The starting design is a nanobody (VHH) directed at acylphosphatase from Lactobacillus johnsonii. All structures and outcomes described here are computed predictions, not laboratory measurements.

Target sequence: MKTVTMRVTGLVQGVGFRWTTQMIAQELGITGTVKNNPDGSVSIVAQGDELPLEHFIKKIKASPSVAAHVDHVDLKIIPNTEKFTRFSVVY

Starting design: QLQLVESGGGLVQAGGSLRLSCTASGSADAMGWFRQGPGKEREFVAYIIVRSGITYYADSVKGRFTISRDNAKNTLYLQMNSLKSEDTAVYYCAAEVLRGGQSEDVWGKGTRVTVSS

Predicted starting complex, target first:
Amino acid sequence: MKTVTMRVTGLVQGVGFRWTTQMIAQELGITGTVKNNPDGSVSIVAQGDELPLEHFIKKIKASPSVAAHVDHVDLKIIPNTEKFTRFSVVY
Amino acid sequence: QLQLVESGGGLVQAGGSLRLSCTASGSADAMGWFRQGPGKEREFVAYIIVRSGITYYADSVKGRFTISRDNAKNTLYLQMNSLKSEDTAVYYCAAEVLRGGQSEDVWGKGTRVTVSS
């Protein structure tokens, strides 16, 4: 089990990005959070087993929504200090 | 401020059809349908980007459900065909609204759909 953060920049607000991200996370068994940032970027915390987590990261980088356009993903691996039981859209 | 009012839910036999409506009190940037079945988490059903008309569907409803919008009336529709018992859920209308550079979510109260076998 690993935990990563992703800060996603591009055309990622108002385009269904958070909801499609949540759908993909649920399909892959990934827990964590997604939220819109005031600067127009999106922050994701994703926790899961290594292989499903790699698939999740690839899907985010490829844009989970046709209307969205992902320009950059700033990805960091962080300690497993918090355990998530679901994948939630937060504010 | 923005309000969403769903209608069109009800009881329908398996294989039947139902059309849901959601009237918005103002403009939205994107709108969609979500559902929550008994004992399940709320799940994505369909989404439409208002300006472009681009649509997305959950795999479980592709080919059976159609999302559409009447731009003049700010009304979102979900045409549900070939209904199955697993489609039984409370269906929620949702919208994304950009305000001050930040997207906000608005949710309706939901409309119940029951599919009997």

Numbering runs sequentially along each chain, without an antibody scheme. The binder's Phe34, Tyr47, Asp105 and Trp107 gather around Trp19 on a target helix, while its Glu96 and Asp105 form salt bridges with target Arg18. Binder Ile49, Ile54 and Tyr56 lie along the target loop spanning Ser65 to Ala67, and binder Leu98 and Ser103 meet target Gln13 in another loop.

## Step 1: A30V

Q: Binder Ala30 only grazes target Gly14. Does A30V leave the predicted affinity intact?

A: Predicted affinity actually increases, and this variant becomes the running best. Val30 nestles against target Gly14, Val15, Gly16 and Trp19. Its extra methyl groups probably fill space where the loop meets the helix, though hydrogen bonds also rearrange elsewhere.

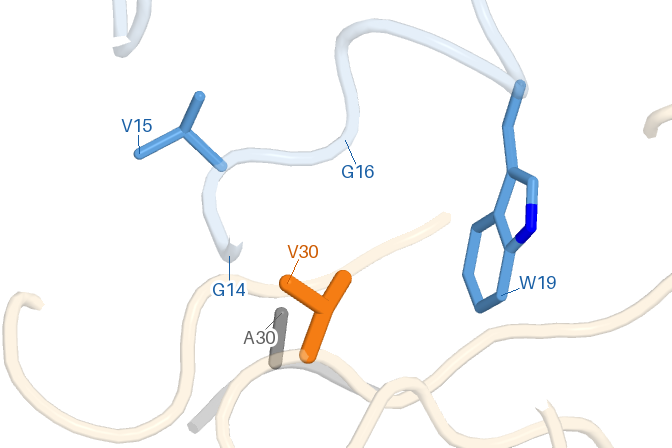
A30V beside target Gly14, Val15, Gly16 and Trp19, with the old side chain gray, the new one orange and target residues blue. These views use one predicted model apiece and draw its polar contacts as dashes; only those that persist from model to model count as bonds in the text.

## Step 2: D105W

Q: Binder Asp105 pairs with target Arg18 and hydrogen-bonds to target Tyr91. Would D105W help or hurt the modelled interaction?

A: Hurt, and badly. The variant cannot be placed reliably on the target, so its contacts are unknown. Trading a salt bridge for a bulky, neutral ring is the likely problem.

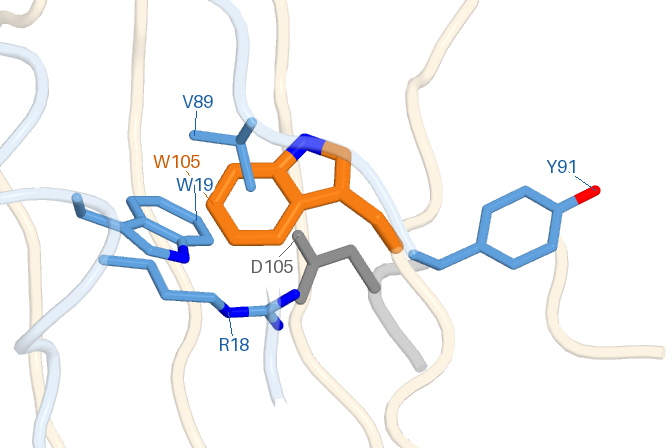
D105W with target Arg18, Trp19, Val89 and Tyr91.

## Step 3: Y47L

Q: Binder Tyr47 rests on target Gly16 and Trp19 and hydrogen-bonds to target Thr20 and Ser65. I need predicted binding at least as good as the running best. Does Y47L clear that bar?

A: Yes, and surpasses it, so the running best is now A30V/Y47L. Leu47 retains only the contact with target Trp19. Elsewhere, binder Glu41 gains a salt bridge to target Arg86, and the backbone of binder Phe44 hydrogen-bonds to target Gln26. The smaller hydrophobic side chain may let the binder settle more comfortably.

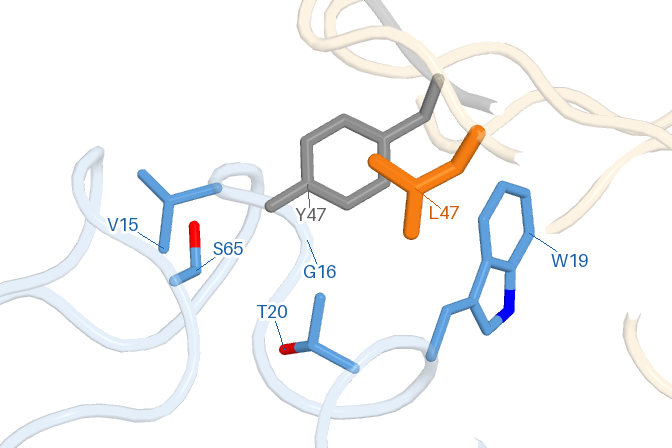
Y47L with target Gly16, Trp19, Thr20 and Ser65.

## Step 4: I49D

Q: Binder Ile49 sits against target Ala67. Answer with up, down, or flat: how does I49D affect predicted binding?

A: Down. Asp49 scarcely reaches target Ala67. A methyl group offers a carboxylate no partner, so the change probably loses hydrophobic packing while leaving a charge poorly accommodated.

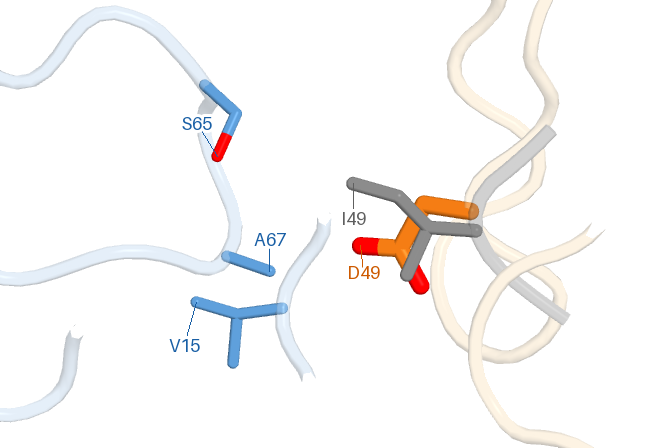
I49D near target Val15, Ser65 and Ala67.

## Step 5: E96Y

Q: Binder Glu96 forms a salt bridge with target Arg18, touches target Trp19 and hydrogen-bonds to the backbone of target Gly14. What would you expect if E96Y were applied?

A: Expect much weaker binding, likely. No dependable bound arrangement emerges. Tyrosine cannot replace the negative charge, and its ring may be too large for this spot.

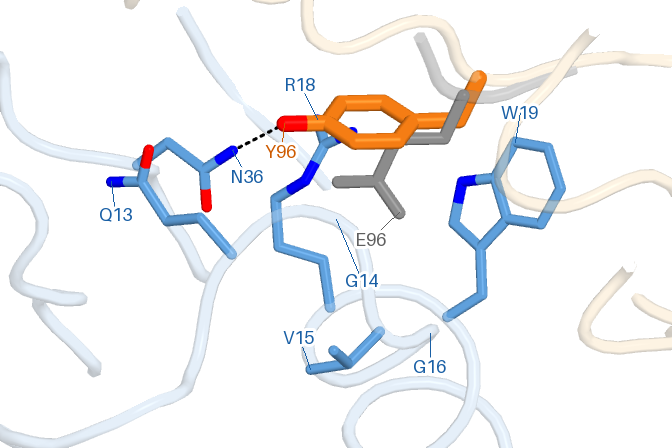
E96Y among target Gly14, Gly16, Arg18, Trp19 and Asn36.

## Step 6: A95V

Q: Binder Ala95 makes glancing contact with target Trp19. Would A95V hurt the binder's predicted grip?

A: No, binding is expected to hold about steady. Val95 is just as marginal a neighbor of target Trp19, suggesting that the added bulk contributes little to the interface. The running best keeps alanine.

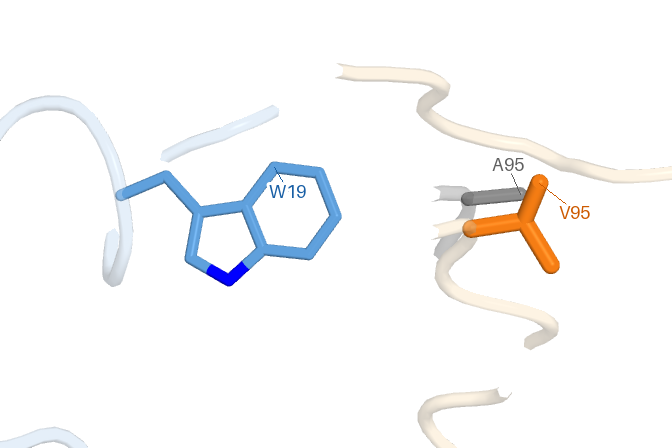
A95V near target Trp19.

## Step 7: I54G

Q: In the running best, binder Ile54 leans on target Val66. Does I54G leave the computed affinity intact?

A: No, computed affinity drops. Gly54 has no lasting contact with the target, and binder Phe44 loses its backbone hydrogen bond to target Gln26. Removing the side chain probably costs hydrophobic contact and may loosen the binder's loop.

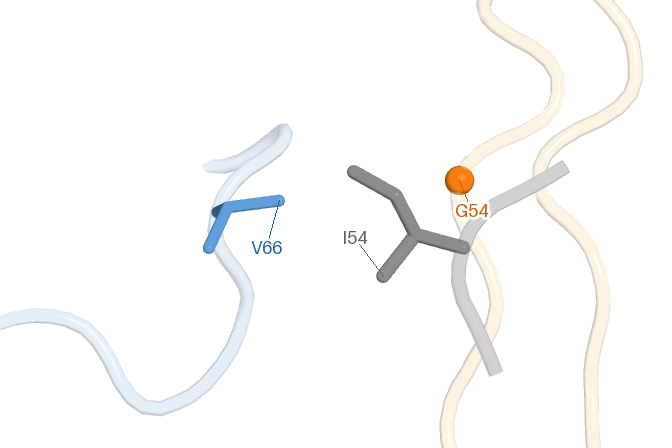
I54G beside target Val66.

## Step 8: S103D

Q: Binder Ser103 hydrogen-bonds to target Arg18 and Asn36. Would S103D help or hurt the predicted interaction?

A: Hurt. Despite the nearby positive charge, Asp103 finds no consistent partner on the target. Serine's small hydroxyl may fit a geometry that a carboxylate cannot, especially with binder Glu96 and Asp105 already supplying negative charge around target Arg18.

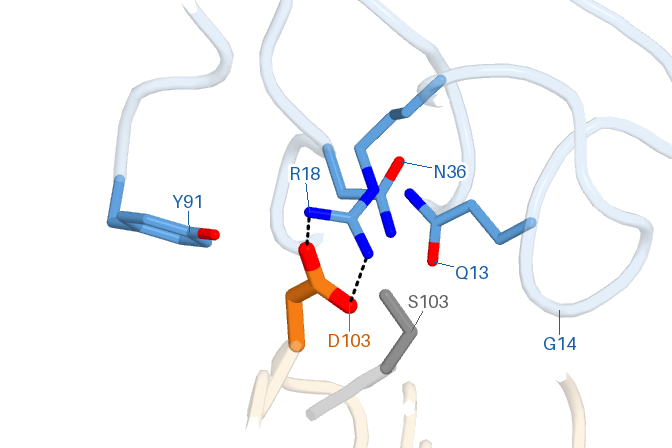
S103D with target Gln13, Arg18 and Asn36.

## Step 9: V30H

Q: Binder Val30 now fits against target Val15, Gly16 and Trp19. I need a design predicted to at least match the running best. Does V30H clear that bar?

A: No, it falls far short. His30 hydrogen-bonds to the backbone of target Gly14 and still touches target Val15, but loses target Gly16 and Trp19. The polar ring apparently cannot make up for valine's close fit.

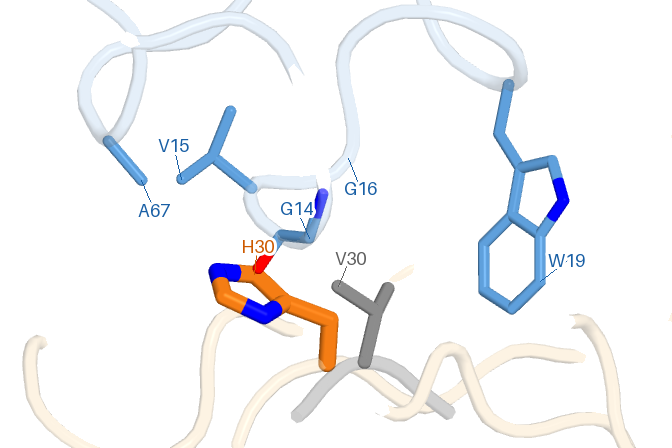
V30H with target Gly14, Val15, Gly16 and Trp19.

## Step 10: V30L

Q: Binder Val30 contacts target Val15, Gly16 and Trp19. Up, down, or flat: how does V30L affect modelled binding?

A: Down. Leu30 keeps target Gly16 and Trp19 but loses target Val15, and binder Glu41 loses its salt bridge to target Arg86. The longer side chain may nudge the binder out of position, which suggests that shape matters alongside hydrophobicity.

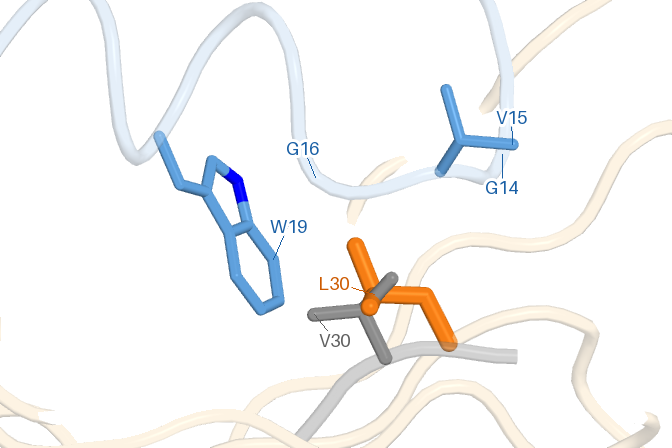
V30L beside target Gly14, Val15, Gly16 and Trp19.

## Step 11: V30E

Q: Binder Val30 offers a nonpolar surface to target Val15, Gly16 and Trp19. What would you expect from V30E?

A: Expect far weaker binding, probably. Glu30 hydrogen-bonds to the backbone of target Gly16 but gives up valine's packing. Drawing a charged group out of water likely costs more than that bond returns.

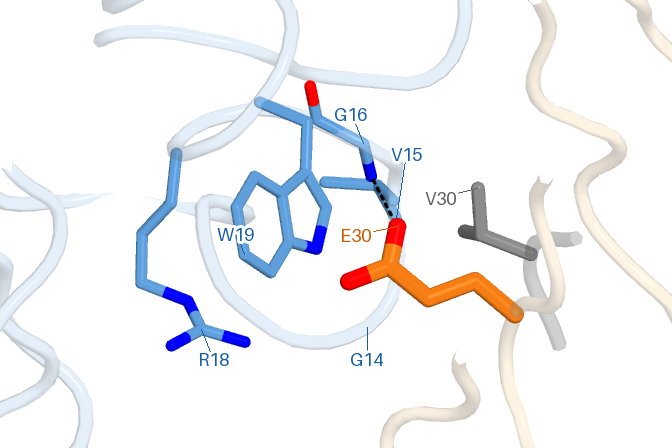
V30E near target Val15, Gly16, Arg18 and Trp19.

## Step 12: V30M

Q: Would V30M, replacing the binder valine that meets target Val15, Gly16 and Trp19, hurt the predicted grip?

A: Yes, it would greatly weaken predicted binding. Met30 touches target Gly16 and Trp19 but, like leucine, misses target Val15. This site seems to suit a compact, branched side chain, and Val30 stays in the running best.

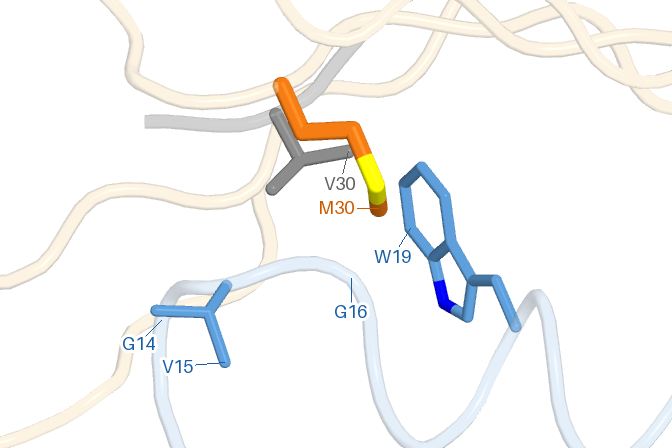
V30M with target Gly14, Val15, Gly16 and Trp19.

## Step 13: L47N

Q: Binder Leu47 lies against target Trp19. Does L47N leave the predicted affinity intact?

A: No, predicted affinity drops. Asn47 still meets target Trp19, and contacts elsewhere are both gained and lost, so they give no clear explanation. A polar amide is plausibly a poorer neighbor for the indole ring than leucine is.

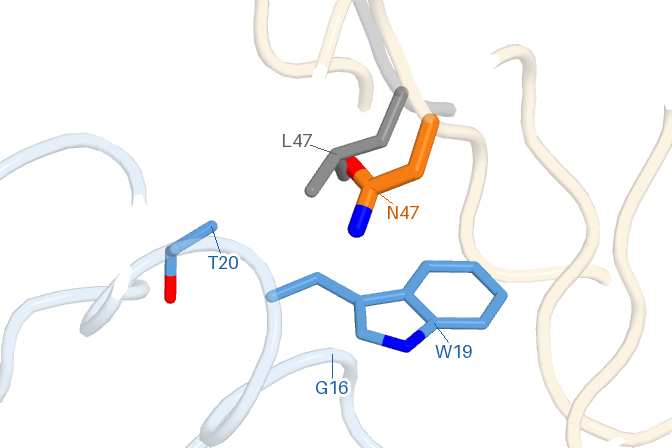
L47N beside target Gly16, Trp19 and Thr20.

## Step 14: D105Y

Q: Binder Asp105 holds target Arg18 by a salt bridge and target Tyr91 by a hydrogen bond. Would D105Y help or hurt the computed interaction?

A: Hurt, severely. As with tryptophan, the binder's placement becomes too uncertain to read contacts from. Tyrosine can form hydrogen bonds, but its large, uncharged side chain presumably cannot stand in for the carboxylate.

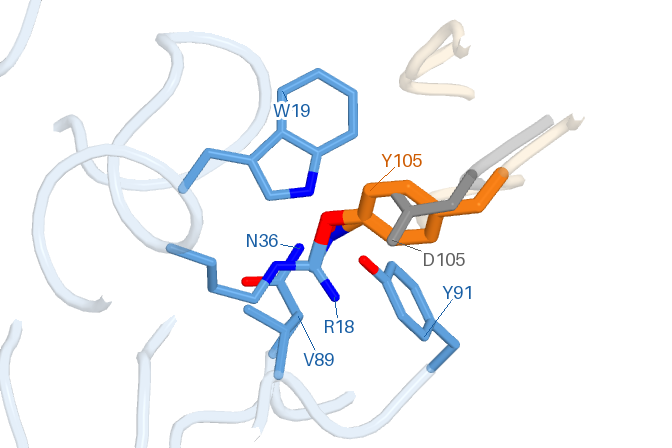
D105Y with target Arg18, Trp19, Asn36 and Tyr91.

## Step 15: Y56R

Q: Binder Tyr56 spans target Thr20, Met23 and Ser65 and hydrogen-bonds to the backbone of target Val66. I need predicted binding no weaker than the running best. Does Y56R clear that bar?

A: No, it falls short. Arg56 keeps target Thr20 and bonds to the backbone of target Pro64, but loses tyrosine's other contacts. A flat aromatic ring probably bridges the target's helix and loop better than a flexible, charged chain.

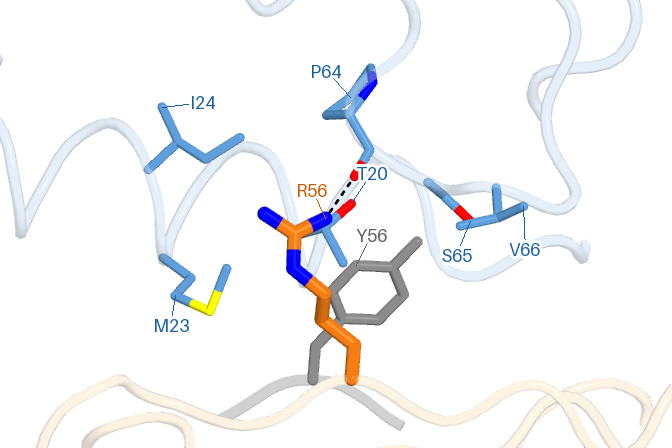
Y56R among target Thr20, Met23, Pro64, Ser65 and Val66.

## Step 16: Q102S

Q: Binder Gln102 just brushes target Gln13 and Pro38. Up, down, or flat: how does Q102S affect predicted binding?

A: Essentially flat. Ser102 skims target Gln13, Asn37 and Pro38, while binder Ser103 trades a hydrogen bond to target Arg18 for a backbone bond to target Gln13. These shifts may cancel out, and the change is not carried forward.

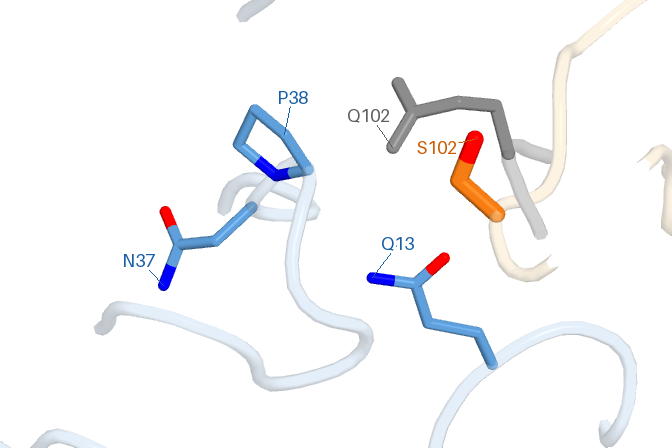
Q102S near target Gln13, Asn37 and Pro38.

## Step 17: D29Q

Q: Binder Asp29 is only faintly in contact with target Gly14. What would you expect if D29Q were applied?

A: Expect roughly unchanged binding. Gln29 remains at the fringe of target Gly14, so the charge here seems to matter little. The running best retains aspartate.

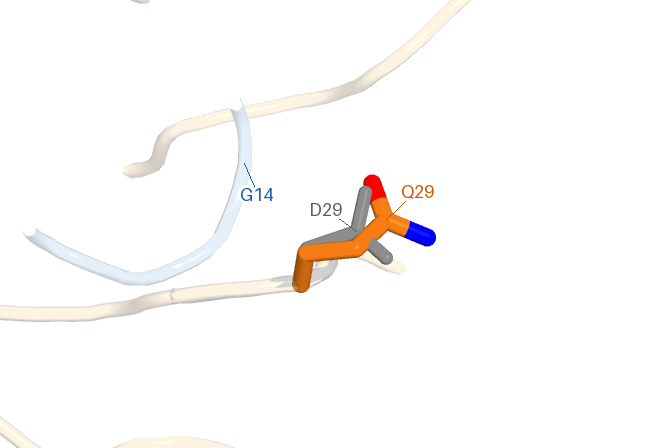
D29Q beside target Gly14.

## Step 18: D105M

Q: Binder Asp105 makes polar contacts with target Arg18 and Tyr91. Would D105M hurt the binder's modelled grip?

A: Yes, it would sharply weaken modelled binding. Met105 rests against target Trp19 and Tyr91, but the salt bridge and hydrogen bond are gone. Since methionine, tyrosine and tryptophan all fare much worse, losing the carboxylate is the likeliest common cause.

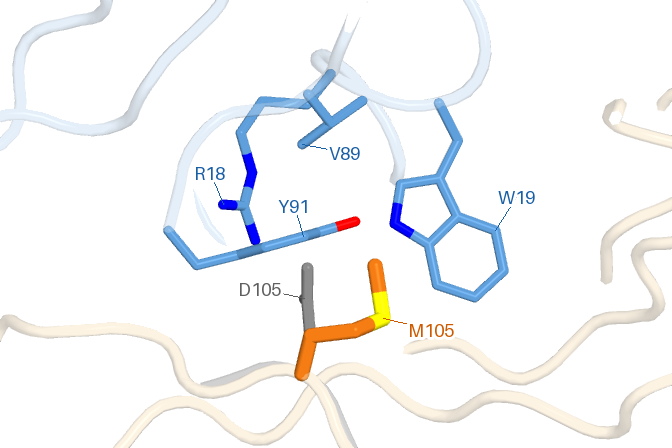
D105M with target Arg18, Trp19, Val89 and Tyr91.

## Step 19: G101K

Q: Binder Gly101 hardly reaches target Gln13. Does G101K leave the predicted affinity intact?

A: Predicted affinity actually rises, and the change joins the running best. Lys101 lies against target Asp39, binder Gln102 settles onto target Gln13 and Asn37, and binder Glu96 gains a hydrogen bond to the backbone of target Gly16. Added reach and complementary charge probably help, although no salt bridge to target Asp39 is seen.

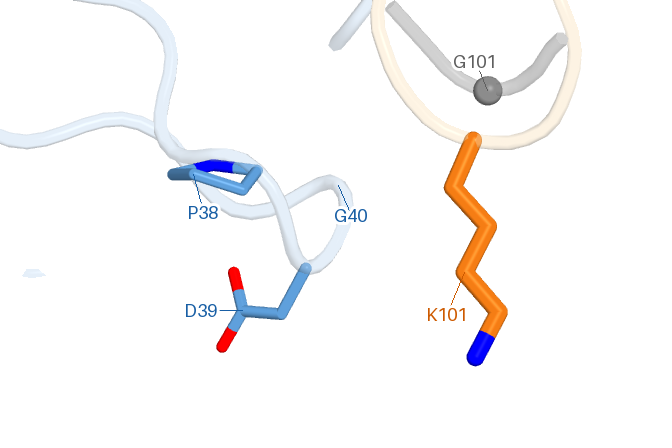
G101K near target Pro38, Asp39 and Gly40.

## The resulting design

The overall best is A30V/Y47L/G101K, predicted to bind far better than the starting design, with a confidently modelled interface.

Final sequence: QLQLVESGGGLVQAGGSLRLSCTASGSADVMGWFRQGPGKEREFVALIIVRSGITYYADSVKGRFTISRDNAKNTLYLQMNSLKSEDTAVYYCAAEVLRGKQSEDVWGKGTRVTVSS

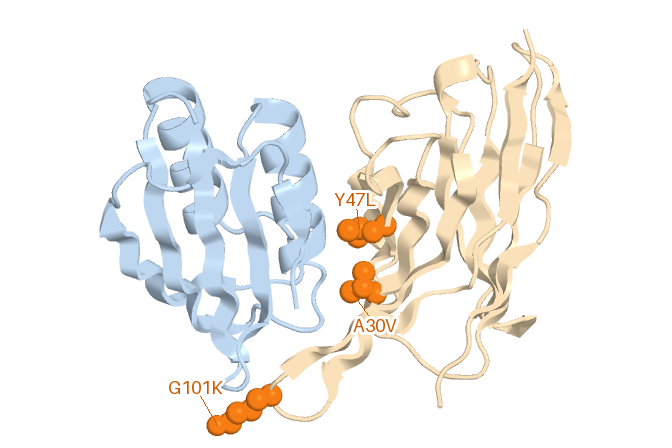
The whole final complex, with the target pale blue, the binder pale orange and the A30V/Y47L/G101K side chains as orange spheres.

## What this target wants

The predictions favor well-fitted hydrophobic side chains around target Trp19: valine at binder position 30 and leucine at 47, alongside binder Phe34. Next to this patch, they strongly favor the binder's acidic Glu96 and Asp105 facing target Arg18.

Along the target loop containing Val66 and Ala67, they favor nonpolar Ile49 and Ile54 and aromatic Tyr56 on the binder. Small, polar binder Ser103 suits target Asn36, and binder Lys101 extends the interface to target Asp39. Binder positions 29, 95 and 102 tolerate the changes tried without benefit.

On the binder, the predictions argue against replacing the acids at 96 and 105 with bulky neutral residues, going larger than valine at 30, or stripping the side chain from 54. They also disfavor asparagine at 47, aspartate at 49 or 103, and arginine at 56. Where a side chain already fits snugly, they favor keeping that fit over trading it for a new hydrogen bond.